The target is a thioredoxin family protein from Archaea.

Target sequence: MPHVIEVFTAGCPLCRSTLGMVEIGKCASCLLIERDLAKPDVRVHRLARKYGIRAAPTIVVDGKIKVEGKPDFLWMCGDDFYARLEREFPLHPSRKALDQPESDLEL

Starting nanobody, numbered sequentially along the chain: QVQLQESGGGLVQAGGSLRLSCAASGSDVSDARMGWYRQAPGKQREFVAISYEDATNSAGSVKGRFTISRDNAKNTVYLQMNSLEPEDTAVYYCNVRLDDVDYWGQGTQVTVSA

Predicted complex (target, then binder):
């Protein structure tokens, strides 16, 4: 179960610390890709707009998970870890009304 | 919608080589995550190799023997399998993830005889 882990960076100490922590904790088969926002790379900025990146570092996993800032937890290998990340840090947070028909709308 | 067609499987003796192909149709997959998985009888499907942009990786059990590559002009991903062992016998599946949707091929049989 390899994941594609994209770390959006802006050349800060927290960015370097986050990259190192993810590199150590991820499964050996996972891909870690740095997305440097300080460079004029059209693909990086297009992805940043697609994912709504508003802070550095920000970690995006499989286009489904978005963790803003350096995590206060260690990065791990395993399906349970990524299942928790998807529940706690969805890229597109569910609105309660959209996912739970009996829930009130907050518009 | 993406449709995937695997080919290149077959019977080979241990120590032999095969190249699997997976042709995608329905959408351009140049920016997609592409991969190969395999399933032996009585086992769960397991990861073999992944390609995303210029990055690739493979399972430890096949590292150094199997190489994933792609030809974006042909909308095709390959798996070069060298130094095949009987333990590599499985159905090999192509996977493409595009826009958060996983697409799977029907699989191609690889059988490695001792």
């Amino acid at each position: 179960m390899p994941h594609v882990i994209e770390v959006f960076t802006a050349g800060c100490p927290l960015c370097r610390s986050t990259l190192g922590m993810v590199e150590i904790g991820k499964c050996a088969s996972c891909l870690l890709i740095e997305r440097d926002l300080a460079k004029p790379d059209v693909r990086v900025h297009r992805l940043a707009r697609k994912y709504g990146i508003r802070a550095a570092p920000t970690i995006v996993v499989d286009g489904k998970i978005k963790v803003e800032g350096k995590p206060d937890f260690l990065w791990m290998c395993g399906d349970d870890f990524y299942a928790r990340l998807e529940r706690e840090f969805p890229l597109h947070p569910s609105r309660k009304a959209l996912d739970q028909p009996e829930s009130d709308l907050e518009l | 919608q993406v449709q995937l067609q695997e080919s290149g499987g077959g019977l080979v003796q241990a120590g032999g080589s095969l190249r699997l192909s997976c042709a995608a149709s329905g959408s351009d997959v140049s920016d997609a995550r592409m991969g190969w998985y395999r399933q032996a009888p009585g086992k769960q499907r397991e990861f073999v190799a992944i390609s995303y942009e210029d990055a690739t990786n493979s399972a430890g059990s096949v590292k150094g023997r199997f190489t994933i590559s792609r030809d974006n002009a042909k909308n095709t991903v390959y798996l070069q399998m060298n130094s095949l062992e009987p333990e590599d016998t499985a159905v090999y599946y192509c996977n493409v993830r595009l826009d958060d949707v996983d697409y799977w091929g029907q699989g191609t049989q690889v059988t490695v005889s001792a």

All structures and changes in binding described here are computed predictions, not measurements.

Q: With the starting nanobody as the reference, what does Y52W in CDR2 do?

A: Predicted affinity falls sharply. The binder's Y52 rests against V4 and I33, two hydrophobic strand residues of the target. With tryptophan there is no reliable model of the complex, so its contacts are unknown. The larger double ring may not fit the space that tyrosine fills.

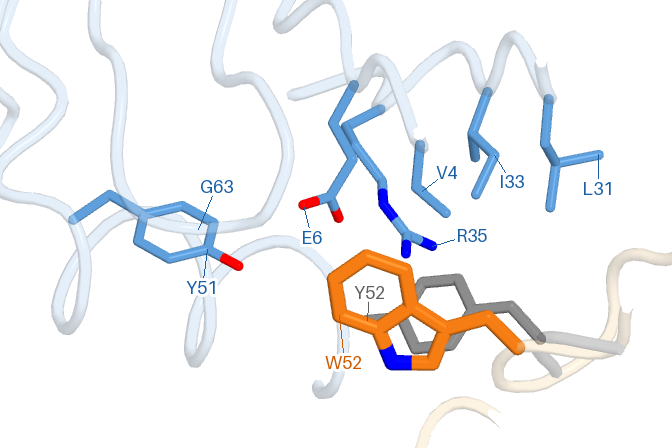
Y52W beside target V4, I33 and their neighbors, with the old side chain gray, the new one orange and target residues blue. Dashes in these pictures mark polar contacts in a single prediction; some don't hold up in repeat predictions, and the text doesn't count them.

Q: How does N57R, also in CDR2, compare with the reference?

A: It is computed to be unfavorable. The binder's N57 hydrogen-bonds to the backbone of the target loop A28, S29 and C30. Arginine lies against target S29 and L31, but gives up those bonds and brings a positive charge near target K26. Both effects probably count against it, despite a new hydrogen bond from binder R97 to the backbone of target D62.

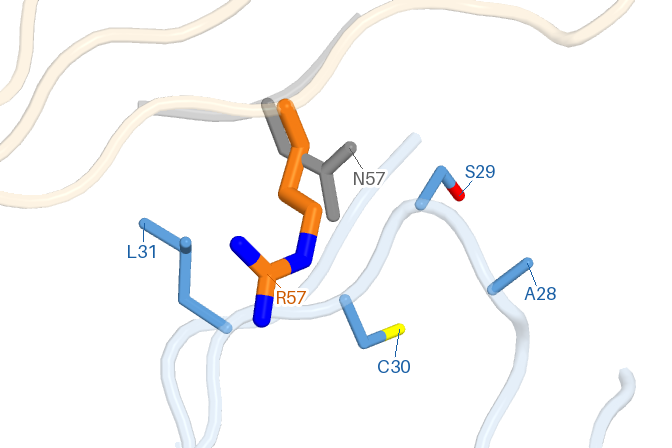
N57R beside target A28, S29, C30 and L31.

Q: What happens when R33F in CDR1 is combined with A55I in CDR2?

A: Predicted affinity drops steeply. In the reference, binder R33 lies against target V4 and forms a salt bridge with D62, while binder A55 touches target L31. The candidate cannot be placed on the target with confidence. Phenylalanine cannot make the salt bridge, and isoleucine may crowd a spot suited to alanine, but the two effects cannot be separated.

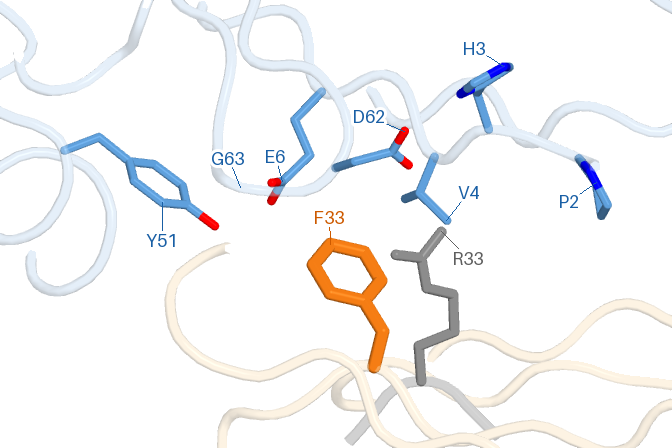
R33F with target V4, D62 and surrounding residues.

Q: What is the effect of N57Y in CDR2?

A: The edit is computed to be strongly unfavorable, and the binding mode becomes uncertain. Tyrosine carries no charge, so repulsion from target K26 cannot be the whole story at this position. A likelier common explanation is that asparagine's short amide fits the backbone of target A28 to C30 in a way that larger side chains do not.

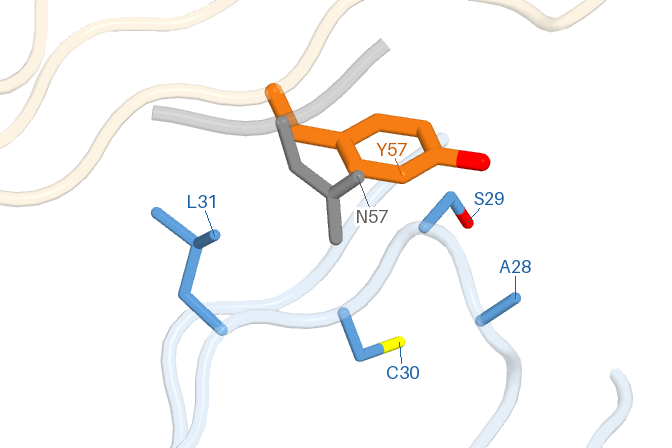
N57Y next to target A28, S29, C30 and L31.

Q: How does a candidate with R33Y in CDR1 and Y52M in CDR2 fare?

A: Its predicted affinity falls a long way. Both original binder residues touch target V4, and once they are replaced no dependable pose emerges. The candidate lacks the charge that paired with target D62 and trades a rigid ring for a flexible chain. Either change could be responsible.

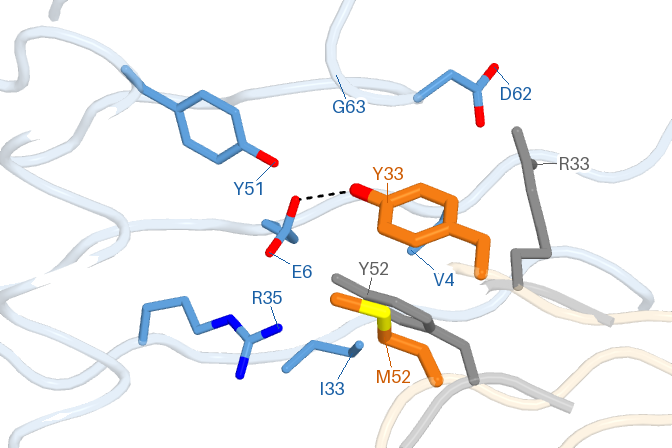
Y52M and R33Y near target V4, I33, D62 and their neighbors.

Q: What about R33I and Y52V at the same two positions?

A: The pair is computed to be unfavorable. The binder's new I33 touches target V4 and D62 but cannot form a salt bridge, and its V52 contacts target V4, L31 and I33. In CDR3, binder R97 takes up a salt bridge with target D62, and D99 forms one with target K50. These gains apparently do not make up for losing the arginine, the aromatic ring or both.

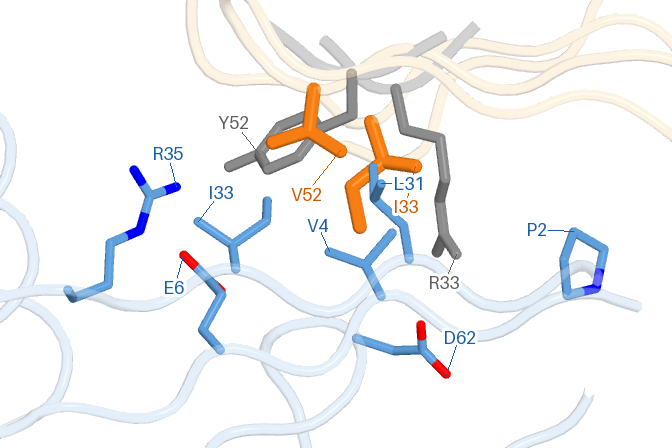
Y52V and R33I with target V4, L31, I33, D62 and nearby residues.

Q: What does lysine do at the CDR2 position occupied by N57?

A: N57K lowers predicted affinity. Lysine rests against target S29, C30 and L31, but the asparagine's backbone hydrogen bonds are gone, and the positive charge sits close to target K26. As with arginine, touching the loop seems a poor substitute for hydrogen-bonding to it.

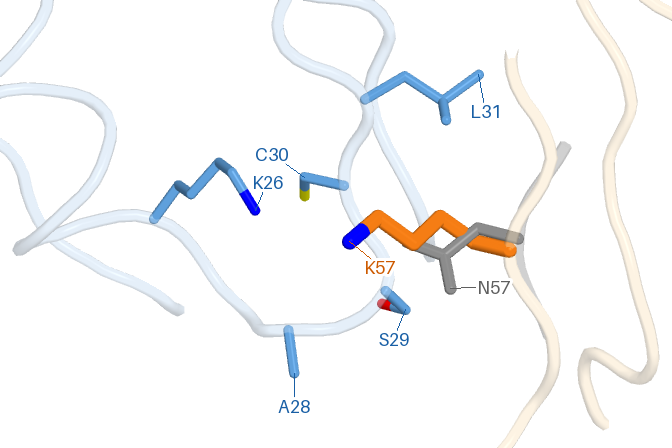
N57K with target K26, A28, S29, C30 and L31.

Q: What follows from I50K in CDR2 together with R97P in CDR3?

A: A large fall in predicted affinity follows, with no trustworthy arrangement of the complex. Binder I50 normally sits against target P2 and L31, a nonpolar patch where a lysine charge would be costly to bury. Proline removes the positive charge that binder R97 holds near target K64, but may also distort CDR3. The loss cannot be assigned to either edit alone.

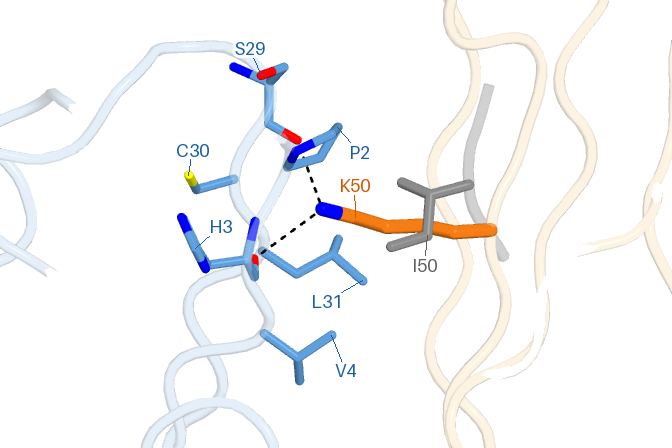
I50K among target P2, L31 and neighboring residues.

Q: What comes of A32S in CDR1 with V101T in CDR3?

A: Predicted affinity is essentially unchanged. Neither binder position makes lasting contact with the target, before or after the edits, so the added hydroxyl groups appear to have no partner across the interface. The edits are not kept.

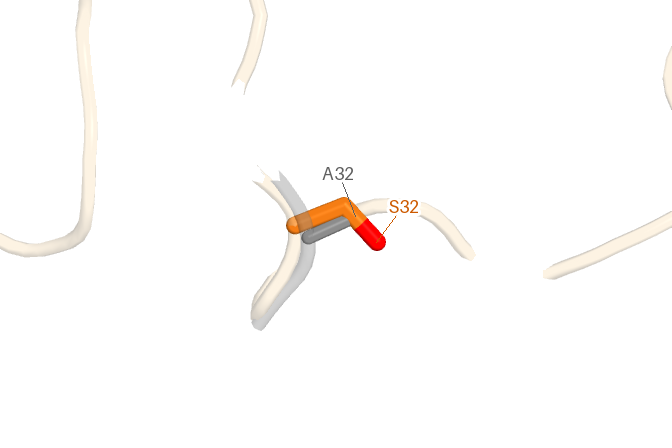
A32S, with no target residue close enough to be drawn.

Q: How do S58P in CDR2 and R97L in CDR3 affect the design?

A: Together they are computed to be unfavorable. Binder S58 only grazes target S29, and proline loses that touch. Leucine removes the like-charge pairing with target K64 but finds no steady contact of its own, while binder N57 gains one with target L31. These small shifts do not clearly explain the result, though proline may constrain the backbone beside N57.

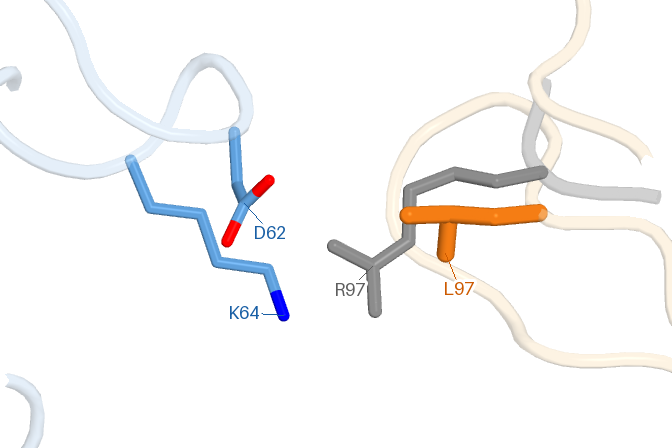
R97L near target D62 and K64.

Q: What is the result of Y52N in CDR2?

A: Predicted affinity falls heavily, and the model no longer settles on a convincing pose. A small polar amide is poorly suited to covering target V4 and I33. Since the larger tryptophan also does badly, this spot seems to need both nonpolar surface and the right shape.

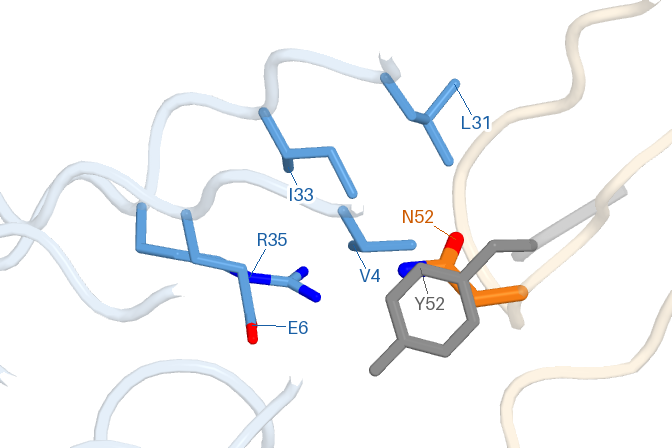
Y52N with target V4, E6, L31, I33 and R35.

Q: What happens when E53R reverses a charge in CDR2?

A: The reversal is computed to be very unfavorable. Binder E53 forms salt bridges with target R35, on a strand, and R43, on a helix. Arginine replaces both attractions with a positive charge beside two others, which is the likely cause. A new contact between binder N57 and target L31 does not offset it.

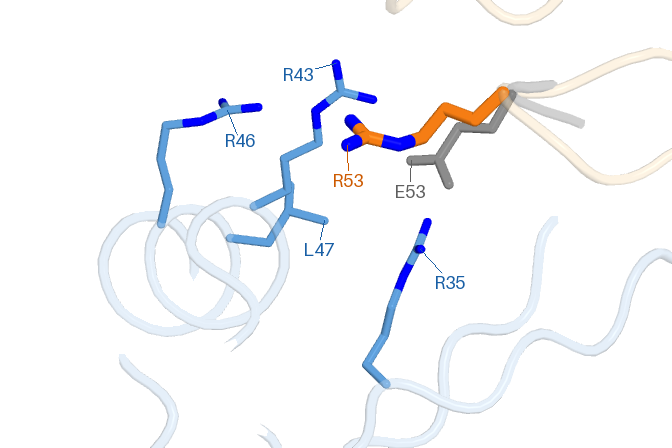
E53R facing target R35, R43, R46 and L47.

Q: And what does the neutral edit E53V do?

A: Predicted affinity falls, though less than with arginine. Valine still touches target R43 but makes neither salt bridge. Binder D54 picks up a bridge to target R35, and binder Y52 gains contact with target E6, without restoring the balance. The order of acid, then neutral, then basic suggests that charge is what matters most here.

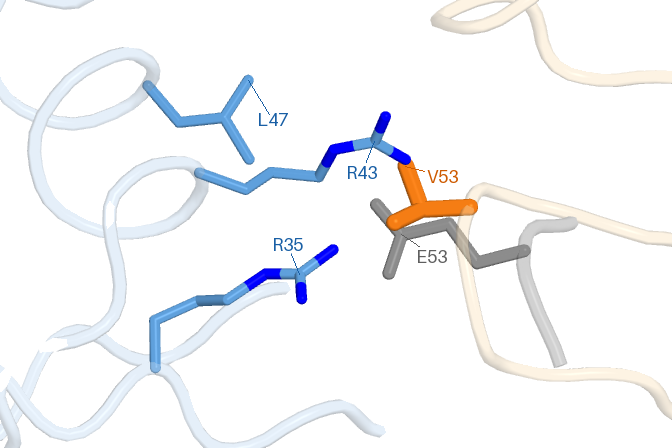
E53V beside target R35, R43 and L47.

Q: How does D54E in CDR2 fare alongside R97Y in CDR3?

A: Predicted affinity rises. Binder D54 has no consistent target contact, whereas glutamate, one carbon longer, reaches target R43 to form a salt bridge. Tyrosine removes the positive charge near target K64 and lightly brushes D62 and K64. Added attraction and relieved repulsion are both plausible contributions, and neither is tested alone. This candidate becomes the reference.

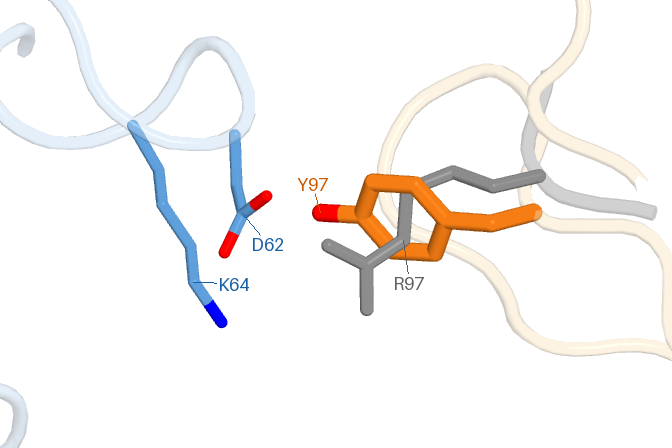
R97Y beside target D62 and K64.

Q: On this reference, what does D100N in CDR3 do?

A: It is computed to be favorable. Binder D100 lies at the fringe of target D62 and K64, and asparagine makes similarly light contact, now including G63. Binder Y97 also gains a hydrogen bond to the backbone of target D62. Removing a negative charge near that aspartate may let CDR3 settle more comfortably. The reference now carries D54E, R97Y and D100N.

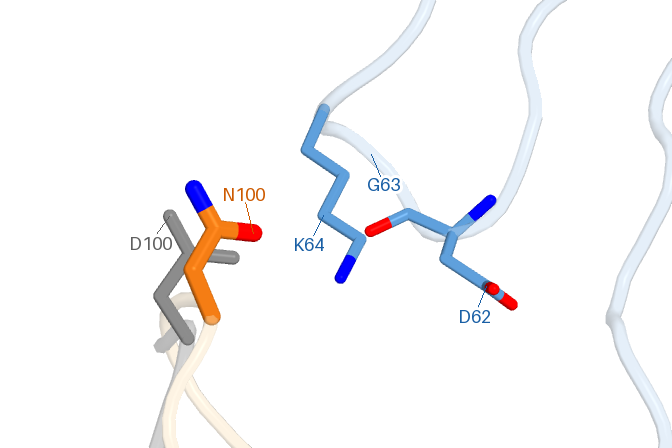
D100N with target D62, G63 and K64.

Q: What is the effect of the adjacent CDR2 edits Y52I and E53T?

A: Predicted affinity falls far below that of the reference, and the pose is left in doubt. The candidate gives up both the ring that covers target V4 and I33 and the acid that pairs with target R35 and R43. Earlier single edits at each position were costly, so both may contribute.

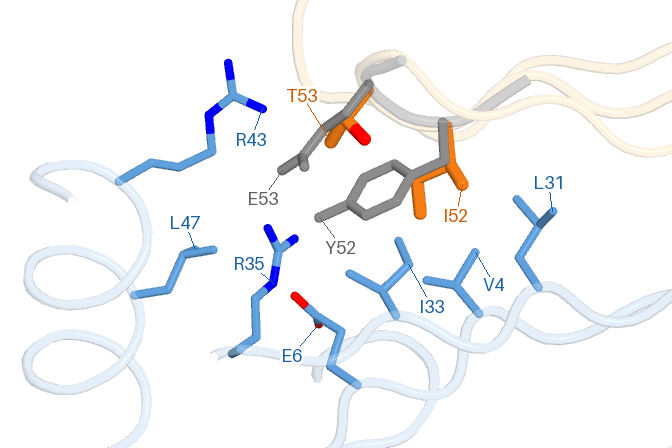
Y52I and E53T laid onto the earlier design's pose, near target V4, I33, R35, R43 and their neighbors.

Q: How does the reference respond to E54G with N57R, both in CDR2?

A: The combination is computed to be unfavorable. Glycine loses the salt bridge to target R43. Arginine touches target S29 and L31 but keeps only the C30 backbone bond, and again approaches target K26. Binder A55 also loses contact with target L31. New links from binder D31 to target R43, and from binder N100 to the backbone of target G63, apparently do not compensate. N57R was already unfavorable alone, so the cost of E54G is unclear.

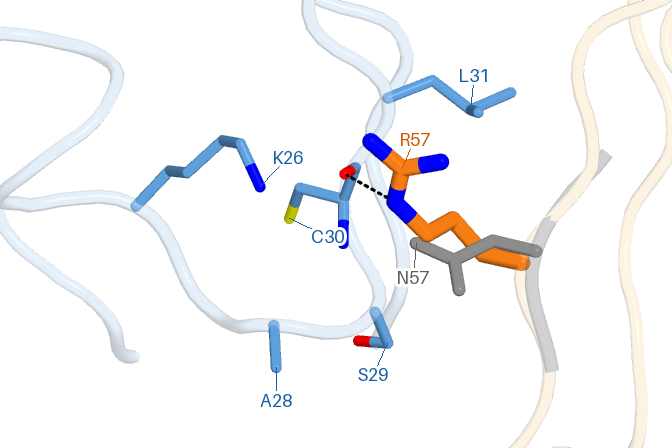
N57R with target K26, A28, S29, C30 and L31.

Q: What do E53D in CDR2 and N100L in CDR3 do together?

A: They raise predicted affinity. The shorter aspartate keeps both salt bridges to target R35 and R43. Leucine turns a glancing contact into packing against target K64, whose long hydrocarbon stem can suit a nonpolar partner. Elsewhere, binder D31 in CDR1 gains salt bridges to target R43 and R46, and binder Y52 touches target E6, while binder E54 loses its bridge to R43. The gain may come from this rearrangement, the leucine or both, and the candidate becomes the reference.

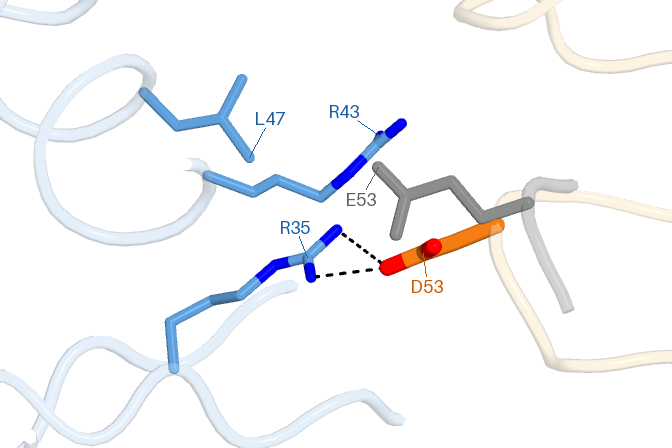
E53D with target R35, R43 and L47.

That candidate is the best overall. It differs from the start by E53D, D54E, R97Y and D100L, has a confidently modelled interface, and is predicted to bind far better.

Final sequence: QVQLQESGGGLVQAGGSLRLSCAASGSDVSDARMGWYRQAPGKQREFVAISYDEATNSAGSVKGRFTISRDNAKNTVYLQMNSLEPEDTAVYYCNVYLDLVDYWGQGTQVTVSA

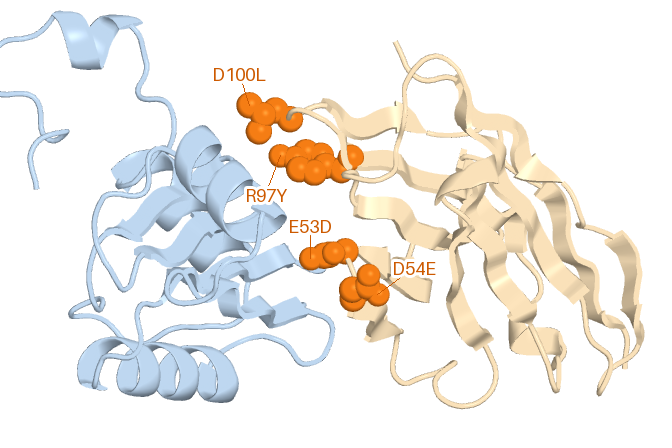
The whole final complex, with the target pale blue, the binder pale orange and the side chains that differ from the start as orange spheres.

For this target, the predictions favor a binder that keeps nonpolar cover over the patch around target P2, V4, L31 and I33. Binder I50, Y52 and A55 supply it, with framework Y37 and F47 also resting on target P2. Tyrosine is the preferred residue at binder position 52, where both tryptophan and asparagine are very costly. Binder position 57 favors asparagine for hydrogen bonds to the backbone of target A28 to C30.

Around this patch, the predictions favor complementary charges. Binder position 53 needs an acid facing target R35 and R43, supported in the final model by binder D31 at R43 and R46 and by binder D99 at target K50. Binder R33 pairs with target D62 and is best retained, although it is only ever changed alongside another edit. Near target D62 and K64, the best candidate uses uncharged side chains, with tyrosine at binder position 97 and leucine at 100. The predictions argue against a positive or neutral residue in place of the acid at 53, a long or bulky one at 57, and an aspartate at 100.